The starting design was a 112-residue nanobody (VHH), modelled against a helical face of a bacterial SCP2 domain-containing protein. All structures and outcomes described here are a model's predictions, plausible but untested by experiment. Numbering is sequential along each chain rather than by an antibody scheme.

Target: MRFLTAEWVDALDAALDAAHDVAEATRGIELVVQQEIHFAPEGDSAFHMSFQRGRVSARHGRHAEPDICFSQDYDTAVAIATGRLSAQTAFLQHRLRVQGDVVRLLEYQGALARVADVFAQLRENTEY

Starting design: EVQLVESGGGLVQAGGSLRLSCVASGITISSNTMAWYRQPPGNERDWVATIVYSVTLYADSVKGRFTVSRDNAKNTLYLQMNSLEPEDTATYYCWDKENDIWGQGTLVTVSS

Here is the predicted structure of the unmutated complex.
Amino acid sequence: MRFLTAEWVDALDAALDAAHDVAEATRGIELVVQQEIHFAPEGDSAFHMSFQRGRVSARHGRHAEPDICFSQDYDTAVAIATGRLSAQTAFLQHRLRVQGDVVRLLEYQGALARVADVFAQLRENTEY
Amino acid sequence: EVQLVESGGGLVQAGGSLRLSCVASGITISSNTMAWYRQPPGNERDWVATIVYSVTLYADSVKGRFTVSRDNAKNTLYLQMNSLEPEDTATYYCWDKENDIWGQGTLVTVSS
Repeated sequence: MRFLTAEWVDALDAALDAAHDVAEATRGIELVVQQEIHFAPEGDSAFHMSFQRGRVSARHGRHAEPDICFSQDYDTAVAIATGRLSAQTAFLQHRLRVQGDVVRLLEYQGALARVADVFAQLRENTEY
Repeated sequence: EVQLVESGGGLVQAGGSLRLSCVASGITISSNTMAWYRQPPGNERDWVATIVYSVTLYADSVKGRFTVSRDNAKNTLYLQMNSLEPEDTATYYCWDKENDIWGQGTLVTVSS
């Protein structure tokens, strides 16, 4: 499946639903994170993740009221998703723009690292 | 009526193999997210495997031994279980995520 397609987002949602360690790590979190990706092979792409006190879901498209929005180009998204670039480095290099409730994002860093493990799980089935 | 019906469970010796089937009726599962869960005796229900489109995901405890697949023509989900261990003893359930429907379960007992 191609990275950031509806199929890929559905696979991400299924993987998040199955991940017990993500559920435990995110039990204290309520947050909506929007992802905006520019210049993907099929055009601009968007998806969002909802954290609801241990239940994490992913949906294609845009949420009406995100708490945080990440904006990046496709090459940056691929580099982060494949572990070649950290999100922190991407932010410092102005390759990743972060808007919204950054304080809550920083509070939740440890828990969000468990979500990155799910992206790694999908890597072998993903075409970048 | 919408149903998921599991079959193929039974008693098997350690190191053996079984194939479980989950036949769907009243719905088409070909594009649905489908999963296998298991409930060991006296324990909570644990995730085993998920299939979404052509992607398969496995719990660490079964990776390399179990294979989830589906046959769209037969509207059937499969779980091939190889190299079975006594710890695999459980009631196995299939789940359709889109419809939030569970089957009745099929018991697998692995003897040492």

CDR2 supplied most of the initial interface. The binder's V52 lay against target D10, A11 and A14, while Y53 packed on E7 and D10 and hydrogen-bonded to the latter. V55 reached target M1 and N125, and L57 rested on A15. Outside that loop, framework W47 covered target A18, and K97 in CDR3 formed a salt bridge with target D13. Each variant was made from the incumbent, the best design up to that point, and compared with it. All substitutions are in the binder.

The S54→V variant was predicted to engage the target less strongly than the starting design did. This CDR2 serine had no steady target contact, yet with valine the model could not place the binder reliably. The contacts offer no explanation, though a branched, nonpolar side chain may suit the loop poorly.

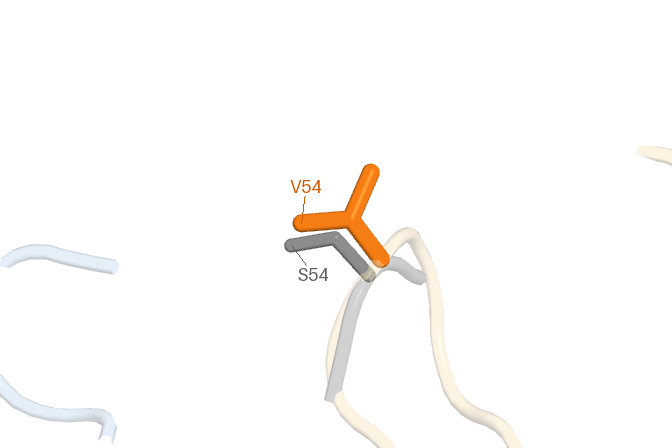
S54→V, with no target residue near enough to draw; close-ups show old side chains in gray, new ones in orange and target residues in blue. Each close-up shows one of several predicted models, with close polar atoms joined by dashes; only those that persist from model to model count as bonds in the text.

Y53→F was expected to weaken the complex, and it gave no dependable pose. Phenylalanine keeps the ring but lacks the hydroxyl, so the likely cost was the hydrogen bond to target D10.

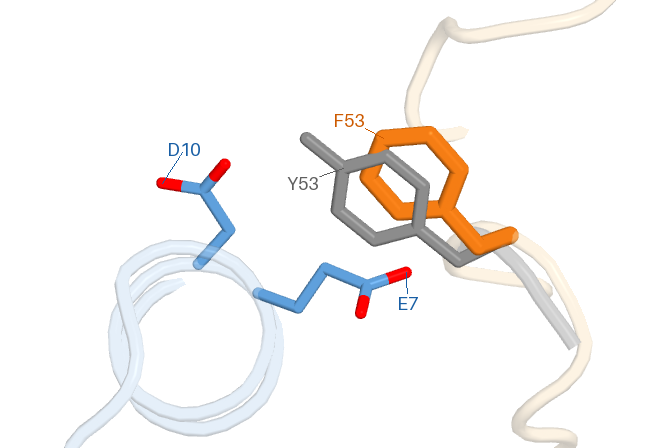
Y53→F overlaid on the earlier pose, beside target E7 and D10.

Introduced together, Y53→H/Y58→W/K97→R were a predicted improvement for binding and gave the new incumbent. H53 kept the hydrogen bond to target D10 and the packing on E7. W58, like the tyrosine before it, only grazed target Q121. R97 packed on and salt-bridged both D13 and D17, where lysine had reached just D13, although it also came near the target's positively charged R59. Elsewhere, binder L57 gained contact with target L122. Arginine's broad charged group suits two aspartates a helical turn apart, but no single substitution can be credited.

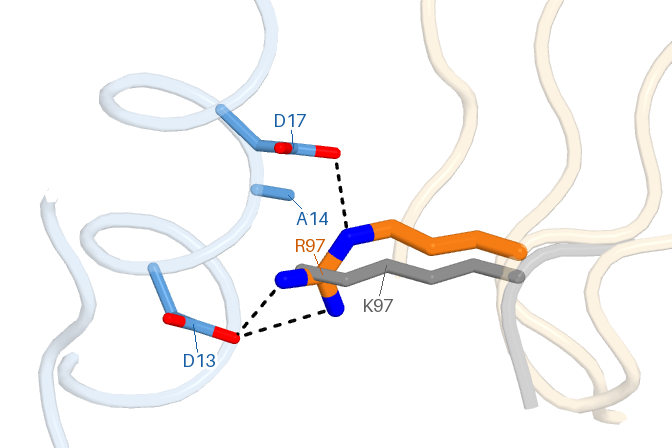
K97→R with target D13, A14 and D17.

The V52→S/H53→T/D100→R variant engaged the target far less strongly than the incumbent in the prediction, and its placement was uncertain. Serine offers less nonpolar surface than V52 had laid on target D10 and A11, and threonine may be too short to replace H53's hydrogen bond. D100 in CDR3 had made no steady contact.

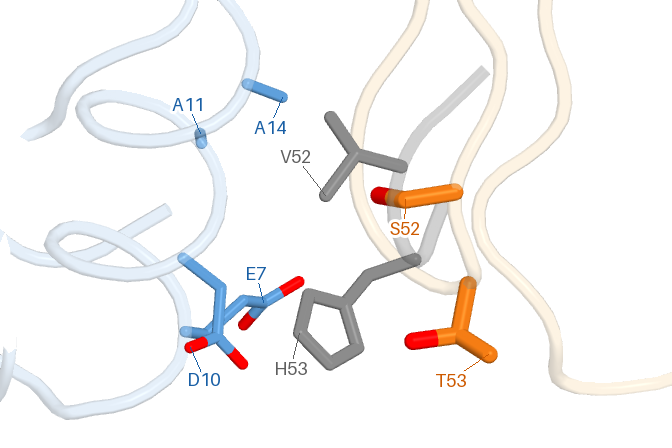
V52→S/H53→T overlaid on the earlier pose, with target E7, D10, A11 and A14.

S54→M/V55→Y was expected to weaken the complex. S54 had only brushed target E7, while V55 had packed on M1 and N125. Both replacements are larger and may have crowded this end of CDR2, but no trustworthy pose emerged to show it.

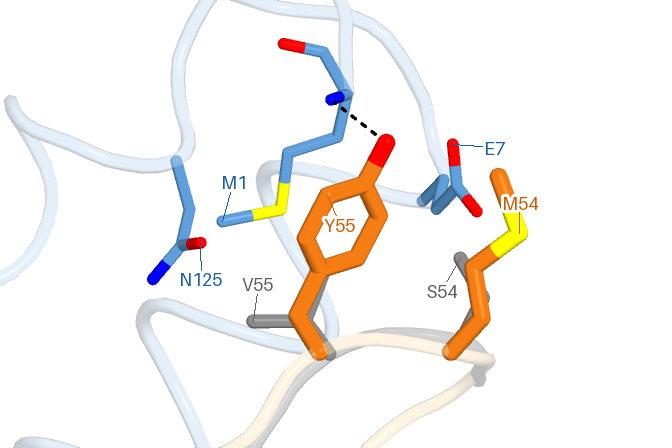
S54→M/V55→Y near target M1, E7 and N125.

T33→E/L57→W was a large predicted setback for binding, leaving the binder without a settled position. T33 in CDR1 had lightly touched target A14, so glutamate would bring negative charge toward an already acidic helix. Tryptophan may also have been too bulky for leucine's place against A15 and L122.

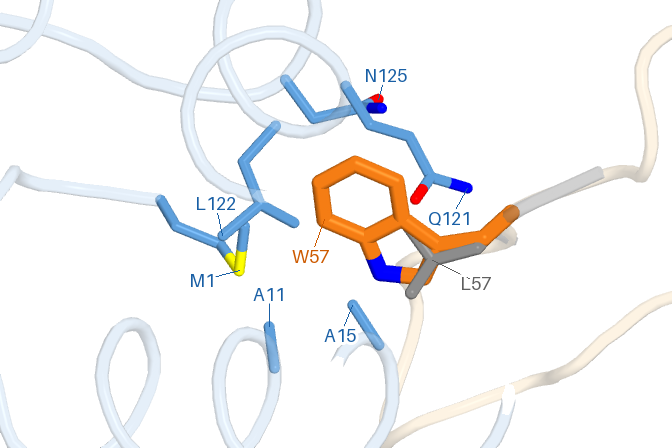
L57→W overlaid on the earlier pose, among target M1, A11, A15, Q121, L122 and N125.

The R97→A variant was modelled as engaging the target much less strongly than the incumbent, with no reliable docking. Alanine could retain neither salt bridge to target D13 and D17. Losing the nearby like charge of R59 evidently did not compensate, suggesting that position 97 needs a polar group that reaches the aspartates.

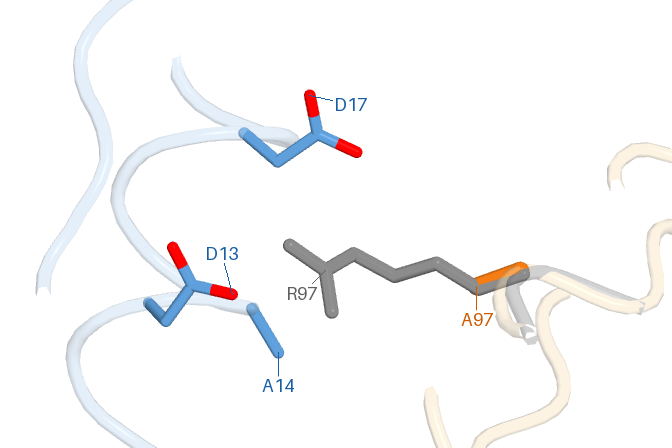
R97→A overlaid on the earlier pose, facing target D13, A14 and D17.

V52→L/L57→A was expected to weaken the complex severely, and the model found no convincing arrangement. The pair added bulk against target D10 and A11 while removing most of the side chain that had covered A15 and L122. Both residues stayed nonpolar, so size and shape probably mattered at one or both sites.

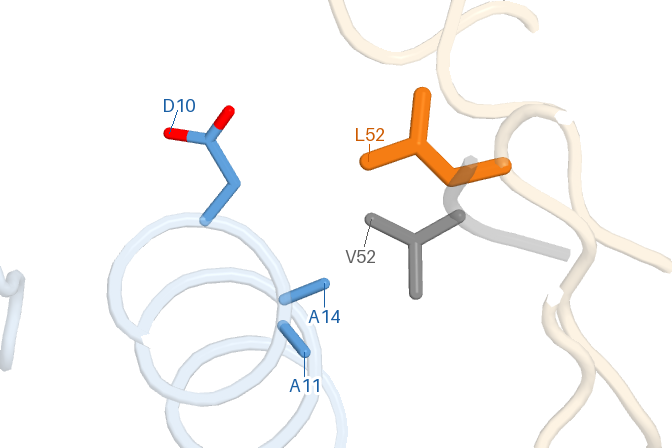
V52→L overlaid on the earlier pose, with target D10, A11 and A14.

Added to the incumbent, M34→I/W95→R was a computed improvement for binding, and both substitutions were carried forward. Position 34 in CDR1 had no steady target contact with either side chain. In CDR3, W95 had scarcely met target D17, whereas R95 formed a salt bridge with it. That charge pair is the visible explanation, although a contribution from I34 cannot be excluded.

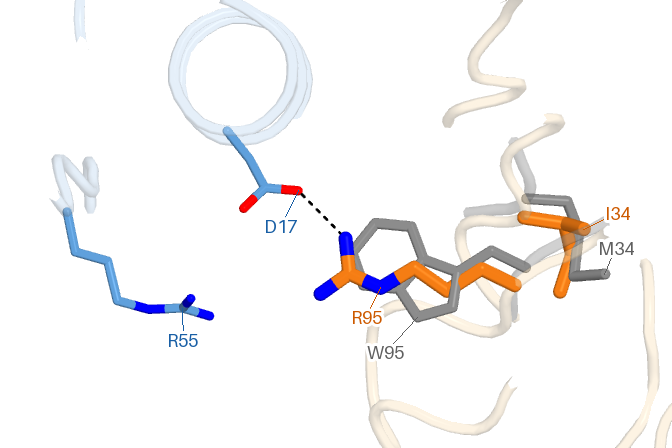
M34→I/W95→R with target D17 and R55.

The H53→T/S54→R/R95→G variant was predicted to hold the target far less strongly than the incumbent, and its pose was unresolved. It replaced three polar partners of the acidic helix at once: H53 at target D10, R95 at D17, and S54, which in this incumbent hydrogen-bonded to E7. Their separate costs are unknown.

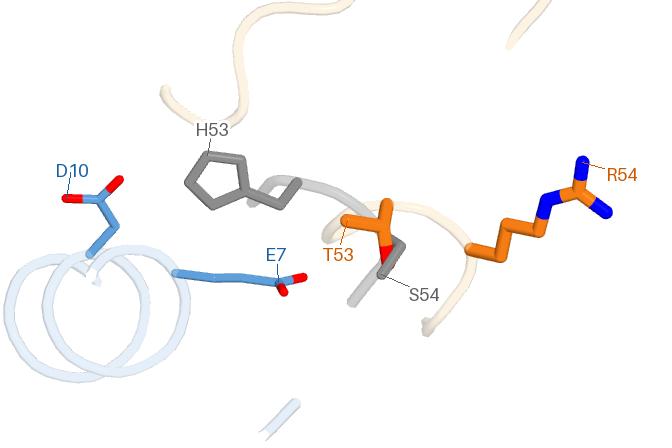
H53→T/S54→R overlaid on the earlier pose, beside target E7 and D10.

R97→H was expected to strengthen the complex, and this variant became the incumbent. Arginine's salt bridges to target D13 and D17 gave way to a hydrogen bond with D13 and packing on D17, and the like-charge approach to target R59 disappeared. With binder R95 already pairing with D17, a shorter, largely neutral histidine plausibly kept the useful contact without the repulsion.

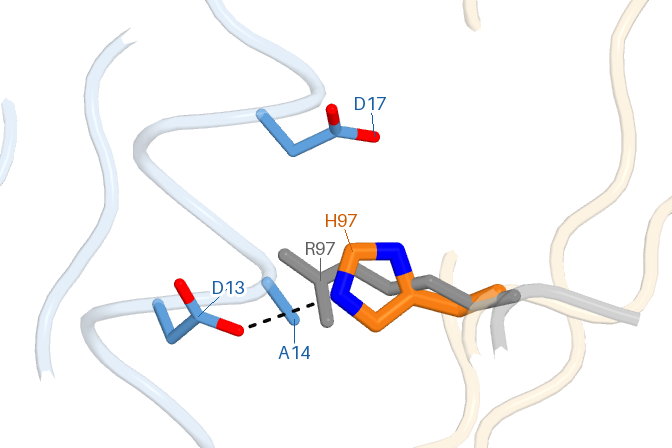
R97→H with target D13, A14 and D17.

L57→T/H97→Q was a major setback for predicted binding and yielded no credible pose. Threonine is shorter and more polar than the leucine that had rested on target A15 and L122. Glutamine can hydrogen-bond, but may not reproduce the fit of histidine's ring at D13 and D17. Either could have been responsible.

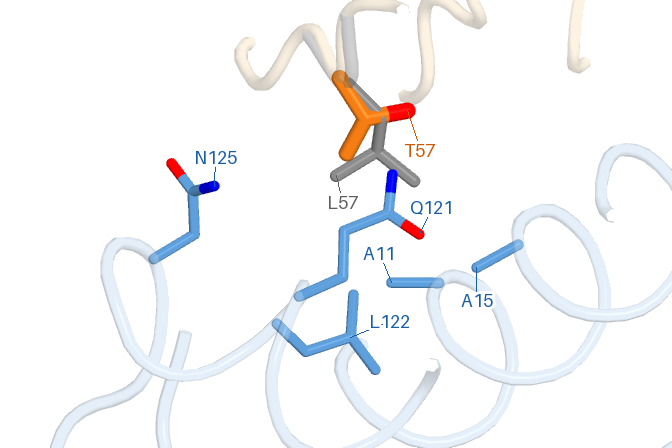
L57→T overlaid on the earlier pose, among target A11, A15, Q121, L122 and N125.

The V52→S/H53→R/H97→K variant engaged the target much less strongly in the model, which could not settle on a binding position. It gave up valine's packing on target D10 and A11 and exchanged both histidines, at D10 and D13, for long cationic side chains. Extra positive charge was apparently not enough, even against this acidic surface.

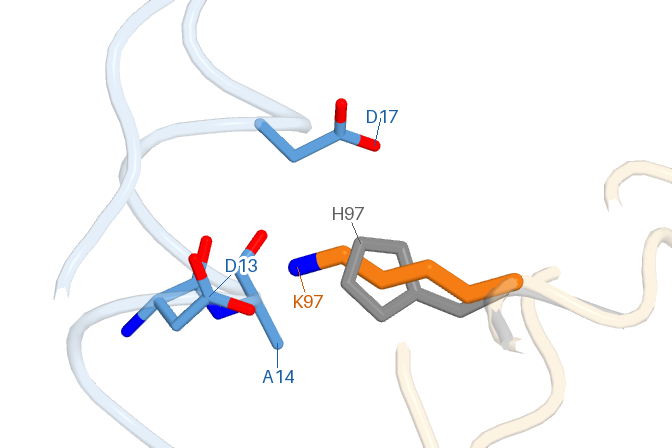
H97→K overlaid on the earlier pose, facing target D13, A14 and D17.

H53→R alone was expected to weaken the complex sharply. Arginine still packed on target E7 and formed a salt bridge with D10 in place of histidine's hydrogen bond. However, the packing on D10 went, and binder V55 lost its contact with target M1. The longer side chain may have unsettled CDR2, costing more than the charge pair returned.

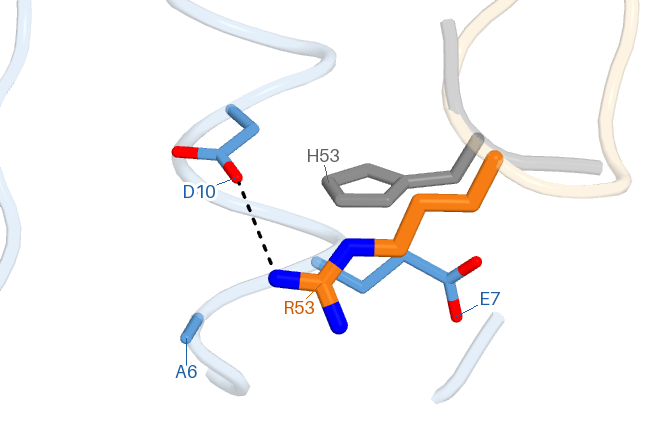
H53→R with target A6, E7 and D10.

S54→T/V55→P/L57→F was a large computed setback for binding, with no well-defined complex. It disturbed the hydrogen bond to target E7, the packing on M1 and N125, and the contact with A15 and L122. Proline's backbone constraint or phenylalanine's rigid ring could have distorted the fit, but neither was tested alone.

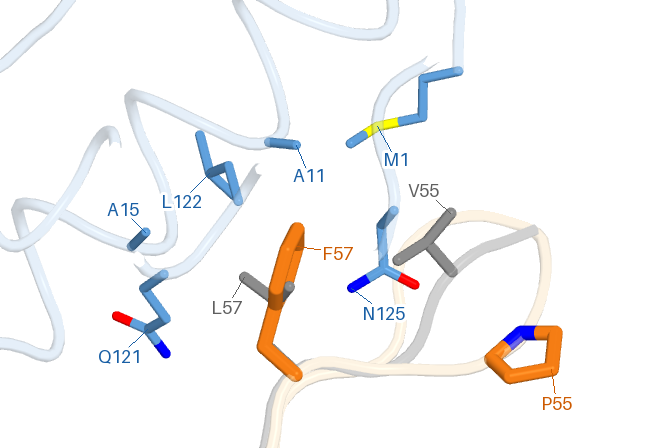
V55→P/L57→F overlaid on the earlier pose, with target M1, A11, A15, Q121, L122 and N125.

The T33→L/H97→R variant was predicted to engage the target far less strongly than the incumbent, despite making new contacts. L33 packed on target D10, where threonine had only skimmed A14. R97 regained its salt bridges to D13 and D17 and hydrogen-bonded to the backbone of target V56. Binder Y37 gained a hydrogen bond to D17, and T50 packed on A14. R97 also lay near both R55 and R59 of the target, so repulsion may have outweighed these gains, although L33 could share the cost.

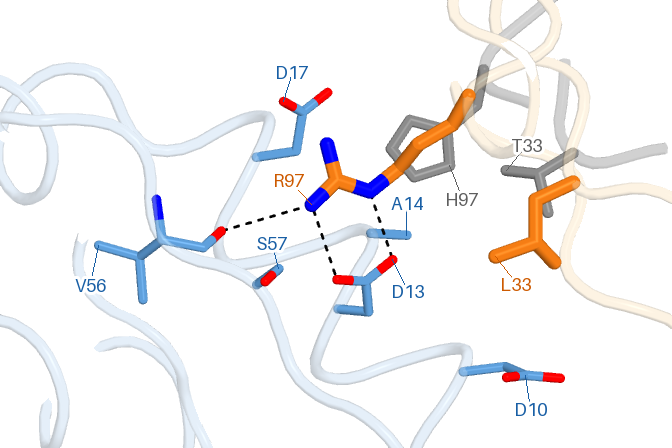
T33→L/H97→R with target D10, D13, A14, D17, V56 and S57.

The best design overall was the incumbent established by R97→H, which differed from the start by M34→I/Y53→H/Y58→W/W95→R/K97→H. Its predicted binding was far better than the starting design's, and the modelled interface was of moderate confidence.

Final design: EVQLVESGGGLVQAGGSLRLSCVASGITISSNTIAWYRQPPGNERDWVATIVHSVTLWADSVKGRFTVSRDNAKNTLYLQMNSLEPEDTATYYCRDHENDIWGQGTLVTVSS

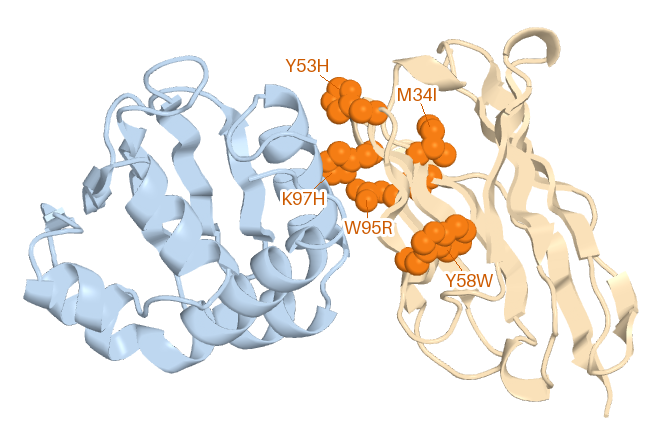
The final complex, with the target in pale blue, the binder in pale orange and side chains that differ from the start as orange spheres.

The predictions favored a binder that met the target's acidic helix with well-fitted polar groups: S54 at E7, H53 at D10, H97 at D13 and R95 at D17. Nonpolar packing came from V52 on target D10 and A11, V55 on M1 and N125, L57 on A15 and L122, and W47 on A18. Framework K63 added a salt bridge to target E124.

Single substitutions argued against valine at 54, phenylalanine or arginine at 53, and alanine at 97. Histidine at 97 was preferred to arginine once R95 was present, probably because of the target's own nearby arginines. Every variant that altered V52, V55 or L57 fared worse, though always alongside other changes. The model therefore favored keeping those compact aliphatic side chains, preserving the hydrogen bonds, and avoiding positive charge that crowds CDR2 or approaches target R55 and R59.